# Sequence changes in a minibinder against a TPM domain-containing protein

The target is a TPM domain-containing protein from Pasteurellaceae.

Target sequence: MSKMARTTRSCLHLWYVVYHSFFLKWIVMSLFSRIPFDKKLIESAIARFEQESSAELRVYIERNLPESENLSCVDRALQIFMQLEMDKTQAHNGVLIYIAHKSHKCAVIGDLGIHQFVGDNFWQQQCQLMISYFKDDEYTQAVIAAIESIGKELAIHFPVKPDDKNELPNEVIING

Starting binder: MRRRFRLRRRSLIPVRTVEFRDPDGRVVSFSIYGVRVSRRSSDGNDERSLLFIVVVEWRDRRRR

Modelled complex:
């Protein structure tokens, strides 16, 4: 009897969140969301990256390039990088992985603080790595592999310091 | 969304474009750019950043 009356404000909130998350995800995956990326797995990869490096890495995924502005992939990725203020880290160590998956375009932006250590071939290698997964329709795995490959290198040049253990929030943006 | 940044100025310095074909005939191209970006703050100061961008375009060749 009292179990049915346990819909307090906490239980009601949790039930509401669970109901909407489960039902909405199923509906979106069935009808509209054909975005082949697992947000939670990517967020976990970013969290592991941030445990090893003081660099800031973000992933931004959208279905298509915005056609209303006729933006190139480069211009869109730059726009997002600057909107997220990723150029404002003190060590200039921001990395953005941008994907427009239906447009079949992606960009990796690394700030100058990273580039000075790794050079042009590093960025090409990350893109080639992702493409090797993309051609097999393994989109989540592509992003995770790139995060881990970038993270291995950035942990050498931008290690986590004791005062950095308060990590910044991880953020994956997937726009439909 | 606190702030809407509009990209006003950028210069793309092409470094390299690579195109390759995988065994299944899928064509992939890369373009690598150095980028100089001007950020206009609300007080009118132009701030410049130098970034490196790799753009990858992969195309599903329509094969019949």
């Amino acid at each position: 009897m009292s179990k049915m009356a346990r819909t307090t404000r906490s239980c009601l909130h949790l039930w509401y969140v669970v109901y909407h998350s489960f039902f909405l995800k199923w509906i979106v995956m069935s009808l509209f969301s054909r975005i082949p990326f697992d947000k939670k797995l990517i967020e976990s990869a970013i969290a592991r990256f941030e445990q090893e490096s003081s660099a800031e890495l973000r992933v931004y995924i959208e279905r298509n390039l915005p056609e209303s502005e006729n933006l190139s992939c480069v211009d869109r990725a730059l726009q997002i990088f600057m909107q997220l203020e990723m150029d404002k880290t003190q060590a200039h160590n921001g990395v953005l992985i941008y994907i427009a998956h239906k447009s079949h375009k992606c960009a990796v932006i690394g700030d100058l603080g990273i580039h000075q250590f790794v050079g042009d071939n590093f960025w090409q290698q990350q893109c080639q790595l992702m493409i090797s997964y993309f051609k097999d329709d393994e989109y989540t795995q592509a992003v995770i592999a790139a995060i881990e490959s970038i993270g291995k290198e950035l942990a050498i040049h931008f290690p986590v310091k004791p005062d950095d253990k308060n990590e910044l929030p991880n953020e994956v943006i997937i726009n439909g | 969304m606190r702030r809407r940044f509009r990209l006003r100025r950028r210069s793309l310095i092409p470094v390299r474009t690579v195109e390759f074909r995988d065994p299944d005939g899928r064509v992939v191209s890369f373009s690598i750019y150095g980028v100089r970006v001007s950020r206009r703050s609300s007080d009118g100061n132009d701030e410049r950043s130098l970034l490196f961008i790799v753009v990858v375009e992969w195309r599903d060749r329509r094969r019949r």

Every structure and outcome described here is computed, and none comes from an experiment.

## Trial 1: Val37→Arg

Val37, on the binder's second strand, rests against the target's helical Met82. With arginine here, the binder is predicted to bind more weakly than the starting design, which stays the running best. The variant cannot be placed reliably, but a long, charged side chain probably suits this hydrophobic contact poorly.

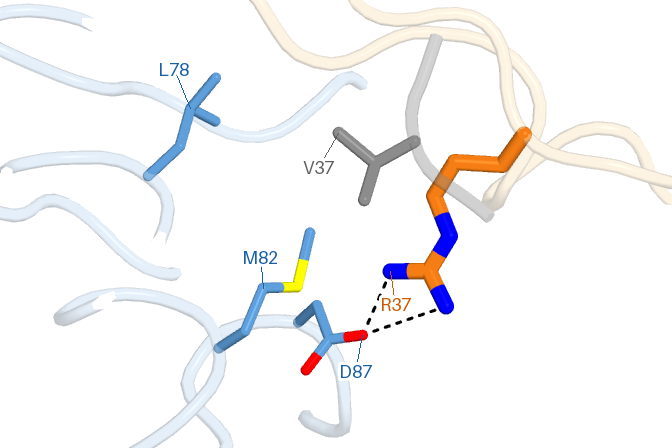
Val37→Arg near target Leu78, Met82 and Asp87, with the old side chain gray, the new one orange and target residues blue. Dashes in these pictures mark polar contacts in a single prediction; the text follows the consensus of the predictions, so the two can differ.

## Trial 2: Val35→Leu

On the same strand, Val35 touches the target's Leu78. The leucine variant is a poorer predicted binder and is dropped. Its position on the target is uncertain; leucine may be too long here, or may support the strand less well than β-branched valine.

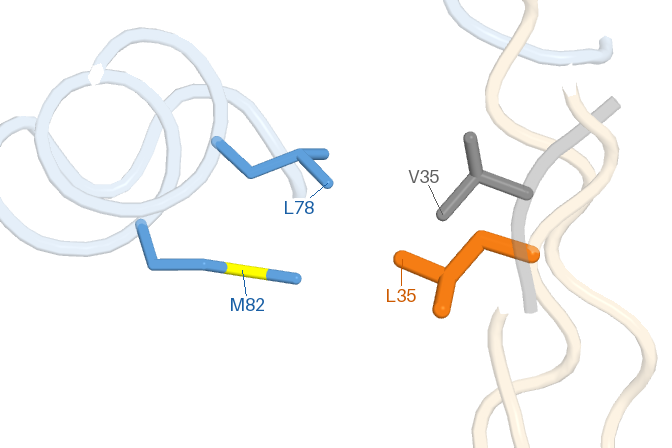
Val35→Leu beside target Leu78 and Met82.

## Trial 3: Asp60→Ile

Asp60, late in the binder's third strand, lies against the target's His104. Isoleucine is expected to hurt, so aspartate stays. No dependable structure emerges to explain this, though a polar side chain may be the better neighbour for histidine.

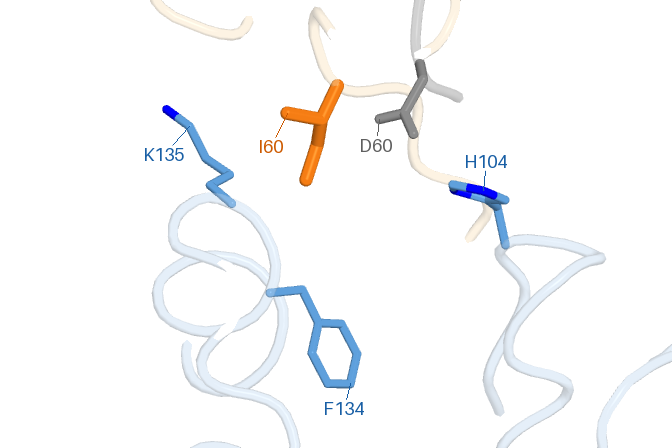
Asp60→Ile with target His104, Phe134 and Lys135.

## Trial 4: Arg10→Ala

From the binder's first strand, Arg10 forms a salt bridge with the target's Asp75. Trimming it to alanine is predicted to be damaging, and arginine is retained. The modelled complex is unreliable, but alanine cannot pair with a carboxylate, which is the likely cost.

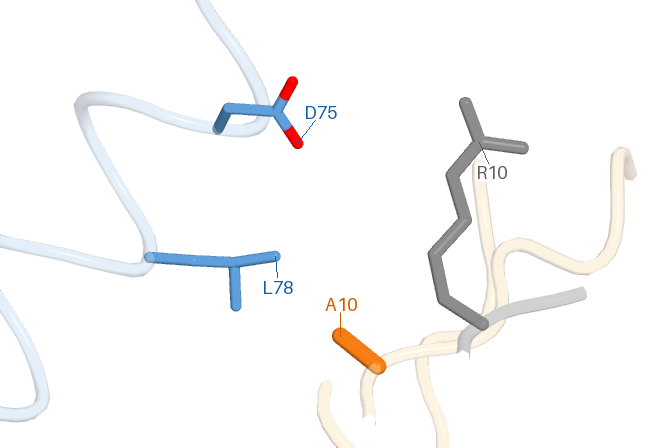
Arg10→Ala near target Asp75 and Leu78.

## Trial 5: Ile32→Leu

Ile32, on the second strand, only grazes the target's Asp120 and Gln124. The leucine variant is predicted to bind more tightly and becomes the running best.

Leu32 settles against Asp120. Elsewhere, binder Glu47 gains a salt bridge to target Lys88, and binder Arg10 and Trp58 reach target Leu78 and Ile131, respectively. Binder Arg26 loses its hydrogen bond to the target's Lys135 backbone, and binder Ile53 leaves Leu78. Moving the side chain's branch point may let the whole sheet sit more comfortably.

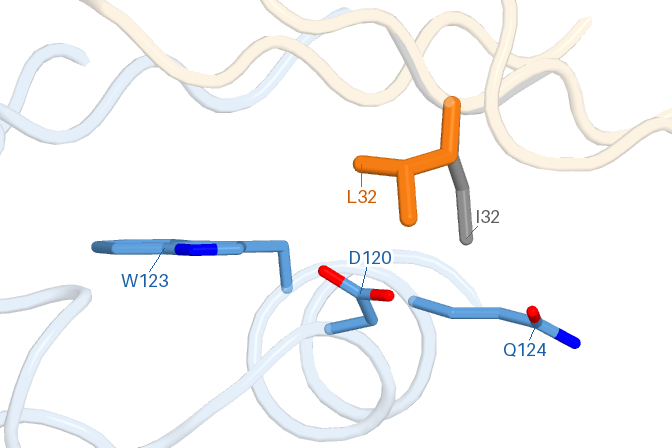
Ile32→Leu with target Asp120, Trp123 and Gln124.

## Trial 6: Val56→Glu

Val56, on the third strand, pairs backbone to backbone with the target's Cys106 and nestles among that residue, Cys127 and Ile131. With glutamate, the design is predicted to bind far more weakly than the running best.

The backbone bond survives, but packing against Cys106 goes, and binder Val28 and Phe30 lose target Ile131 and Cys127, respectively. Burying a carboxylate among nonpolar groups probably costs much more than a new salt bridge, from binder Arg61 to target Asp136, can repay.

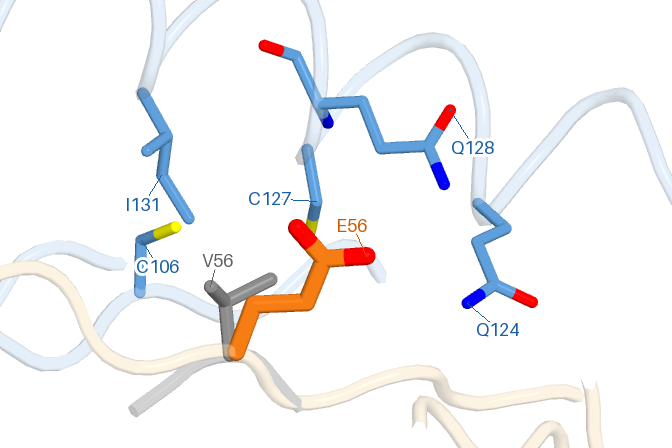
Val56→Glu among target Cys106, Gln124, Cys127, Gln128 and Ile131.

## Trial 7: Arg10→His

In the running best, Arg10 both pairs with the target's Asp75 and leans on its Leu78. Histidine makes a poorer predicted binder and is set aside.

His10 still touches Leu78 but offers Asp75 a hydrogen bond in place of the salt bridge. Binder Arg39 also loses its bond to the target's Met82 backbone. A shorter, mostly neutral side chain seems an incomplete substitute for arginine.

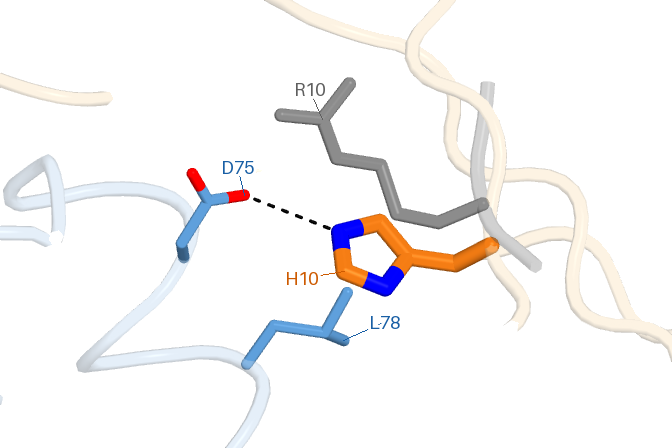
Arg10→His beside target Asp75 and Leu78.

## Trial 8: Arg10→Met

The same arginine, with its contacts to target Asp75 and Leu78, now becomes methionine. This change is expected to hurt badly.

Met10 hardly reaches Leu78 and has no interaction with Asp75, while binder Arg39 again loses its hydrogen bond. Taken with alanine and histidine, this suggests that the position needs positive charge, and that length alone is insufficient.

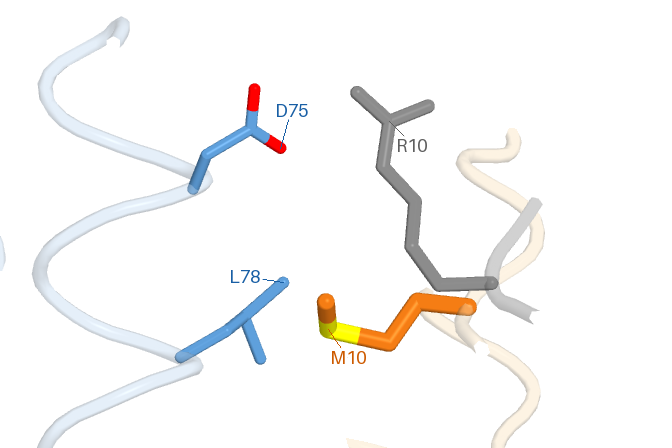
Arg10→Met with target Asp75 and Leu78.

## Trial 9: Leu7→Arg

Leu7 sits in a binder loop, against Asp75, Leu78 and Gln79 of the target helix. Arginine here is predicted to be severely damaging, and leucine stays. There is no trustworthy placement to interpret. Lost nonpolar packing, or another charge in an arginine-rich stretch, could be responsible.

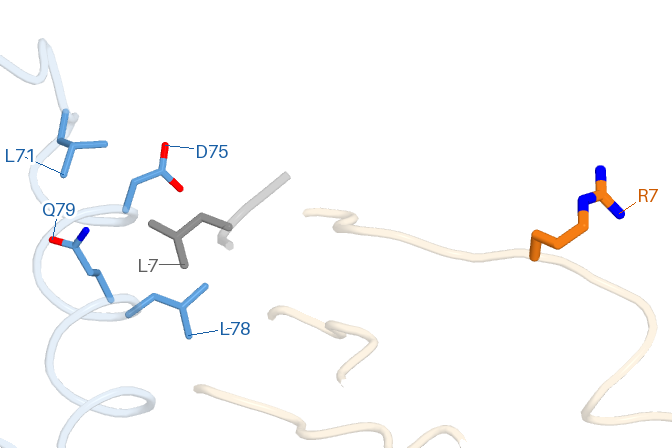
Leu7→Arg, with the variant laid onto the earlier design's pose, near target Leu71, Asp75, Leu78 and Gln79.

## Trial 10: Arg8→Tyr

The next loop residue, Arg8, makes no lasting contact with the target. Tyrosine gives a better predicted binder and joins Leu32 in the running best.

Tyr8 lies across the target's Leu78, Gln79 and Met82 and hydrogen-bonds to the Gln79 backbone. Binder Leu7 gives up Leu78, while binder Leu50 gains contact with target Leu112. The likely benefit is that a ring now covers nonpolar helix surface from a previously idle position.

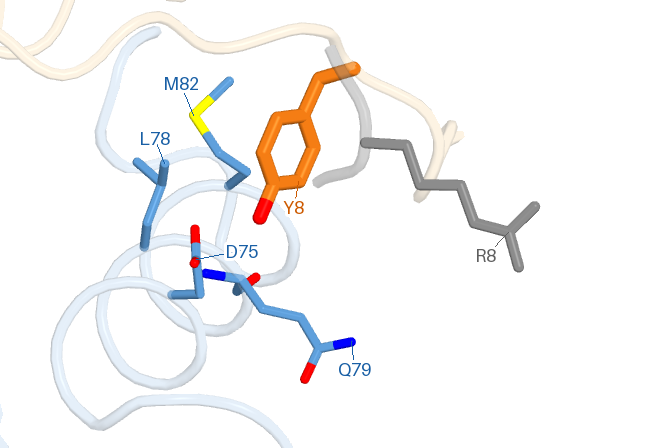
Arg8→Tyr, with the old binder laid onto the new pose, near target Asp75, Leu78, Gln79 and Met82.

## Trial 11: Glu57→Leu

Glu57, on the third strand, lies alongside the target's Lys105. With leucine, the design is predicted to bind more weakly, so glutamate remains.

Leu57 instead contacts target Cys106 and Ile131 and makes a backbone bond to Cys106, while binder Trp58 loses its backbone bond to target His104. Leucine may be drawn toward the nonpolar patch, disturbing the strand pairing, and it also removes a negative charge beside the lysine.

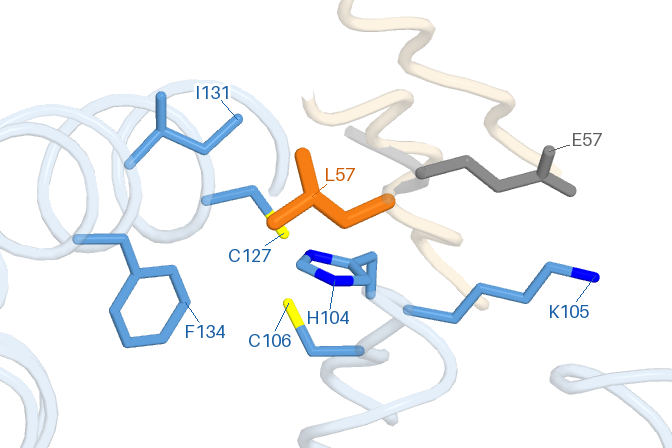
Glu57→Leu with target His104, Lys105, Cys106, Cys127, Ile131 and Phe134.

## Trial 12: Val54→Met

Val54, midway along the third strand, pairs with the backbone of target Val108 and touches the target's helical Trp123, Gln124 and Cys127. Methionine is predicted to be advantageous and is carried forward.

Met54 keeps the same partners, and binder Trp58's backbone bond to target His104 drops out, so the contacts do not explain the gain. Perhaps the longer, flexible side chain fills the space against the helix better.

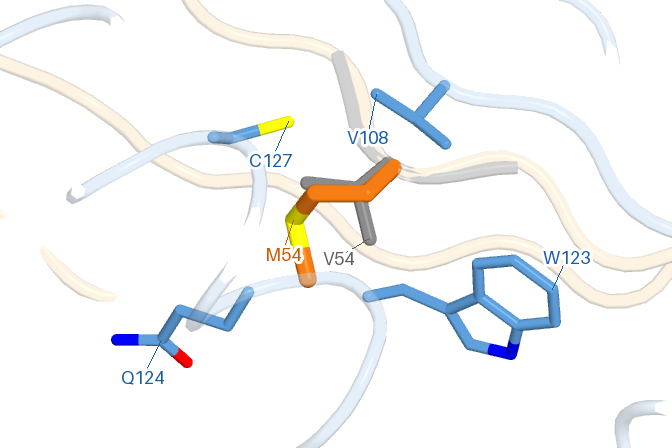
Val54→Met among target Val108, Trp123, Gln124 and Cys127.

## Trial 13: Met54→Gln

Met54, bonded to target Val108 and set against Trp123, Gln124 and Cys127, now becomes glutamine. The change is predicted to be tolerated, without a gain, and the running best keeps methionine.

Gln54 preserves those contacts and adds a hydrogen bond to the Gln124 backbone. Its similar length fits the idea that reach matters here, and the new bond may offset the cost of burying an amide.

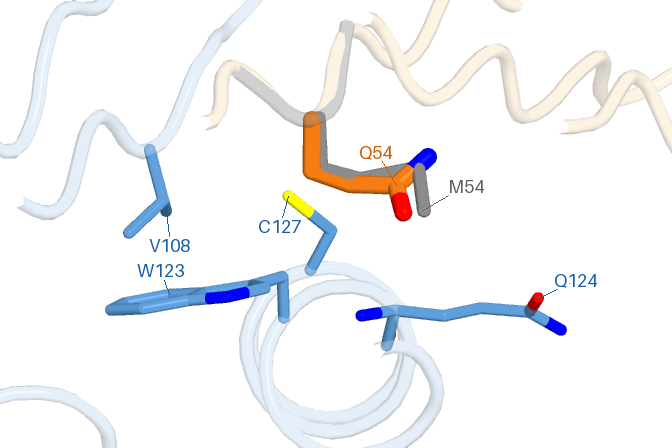
Met54→Gln with target Val108, Trp123, Gln124 and Cys127.

## Trial 14: Phe5→His

Phe5, in the loop near the binder's N-terminus, touches the target's Gln83. Histidine is expected neither to help nor to hurt, and is not adopted. His5 has no persistent target contact, which suggests that the phenylalanine contributes little at this stage.

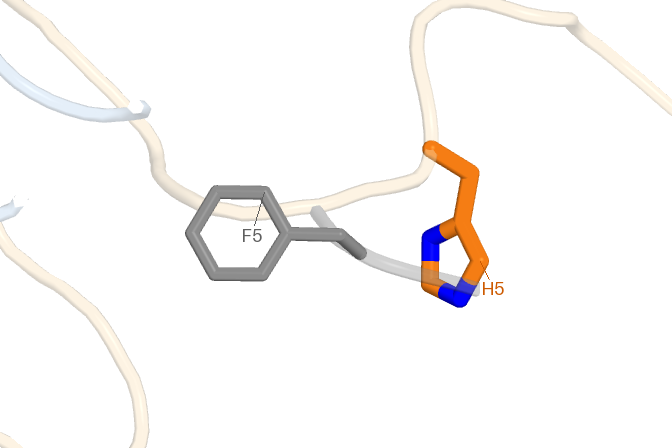
Phe5→His, with the old binder laid onto the new pose and no target residue close enough to draw.

## Trial 15: Val28→Phe

On the second strand, Val28 meets the target's Ile131. The phenylalanine variant is predicted to bind about as tightly as the running best, which stands. The ring keeps Ile131 and extends to target Lys135, so there appears to be room here but little reward for filling it.

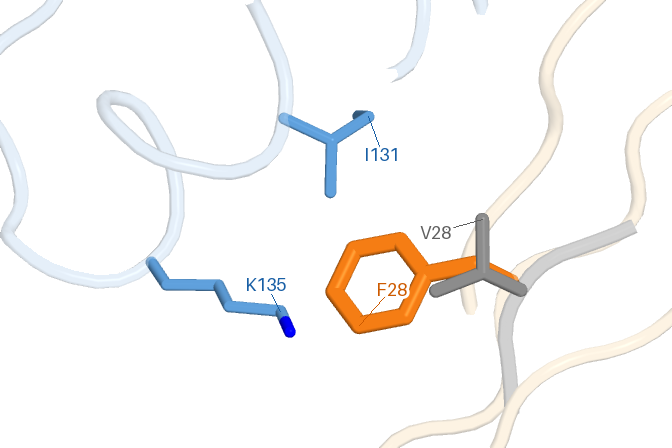
Val28→Phe beside target Ile131 and Lys135.

## Trial 16: Leu32→Tyr

Leu32, also on the second strand, rests on the target's Asp120. Tyrosine yields an equally good predicted binder, and leucine stays.

Tyr32 hydrogen-bonds to Asp120 and touches both it and target Trp123, while binder Trp58 regains its backbone bond to target His104. These additions may only repay the cost of stripping water from the hydroxyl and carboxylate.

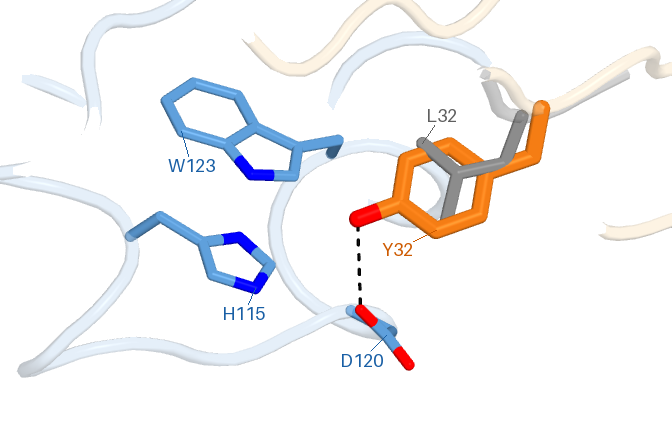
Leu32→Tyr with target His115, Asp120 and Trp123.

## The final design and what the target wants

The overall best carries Arg8→Tyr, Ile32→Leu and Val54→Met. It is a far better predicted binder than the start, with a confidently modelled interface.

Final binder: MRRRFRLYRRSLIPVRTVEFRDPDGRVVSFSLYGVRVSRRSSDGNDERSLLFIMVVEWRDRRRR

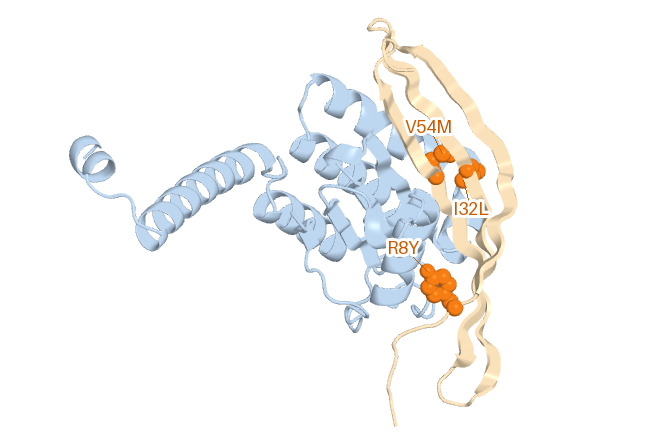
The whole final complex, with the target pale blue, the binder pale orange and side chains that differ from the start as orange spheres.

The predictions favor a binder whose third strand extends the target's sheet. Binder Leu50, Phe52, Met54, Val56 and Trp58 pair with the backbones of target Leu112, Gly110, Val108, Cys106 and His104, respectively, although the last bond comes and goes. Along this strand, the preferred side chains are methionine or glutamine at 54, nonpolar valine at 56, and acidic residues at 57 and 60.

Against the target helix bearing Asp75, Leu78 and Met82, the predictions favor tyrosine at binder position 8, positively charged arginine at 10, leucine at 7, and compact valines at 35 and 37. Near target Asp120, leucine or tyrosine suits position 32, while positions 5 and 28 show some latitude.

They disfavor charge at binder positions 7, 37 and 56, loss of the arginine at 10, leucine at 35, and aliphatic replacements at 57 and 60. Extra contacts alone, as at 28 and 32, do not ensure tighter predicted binding.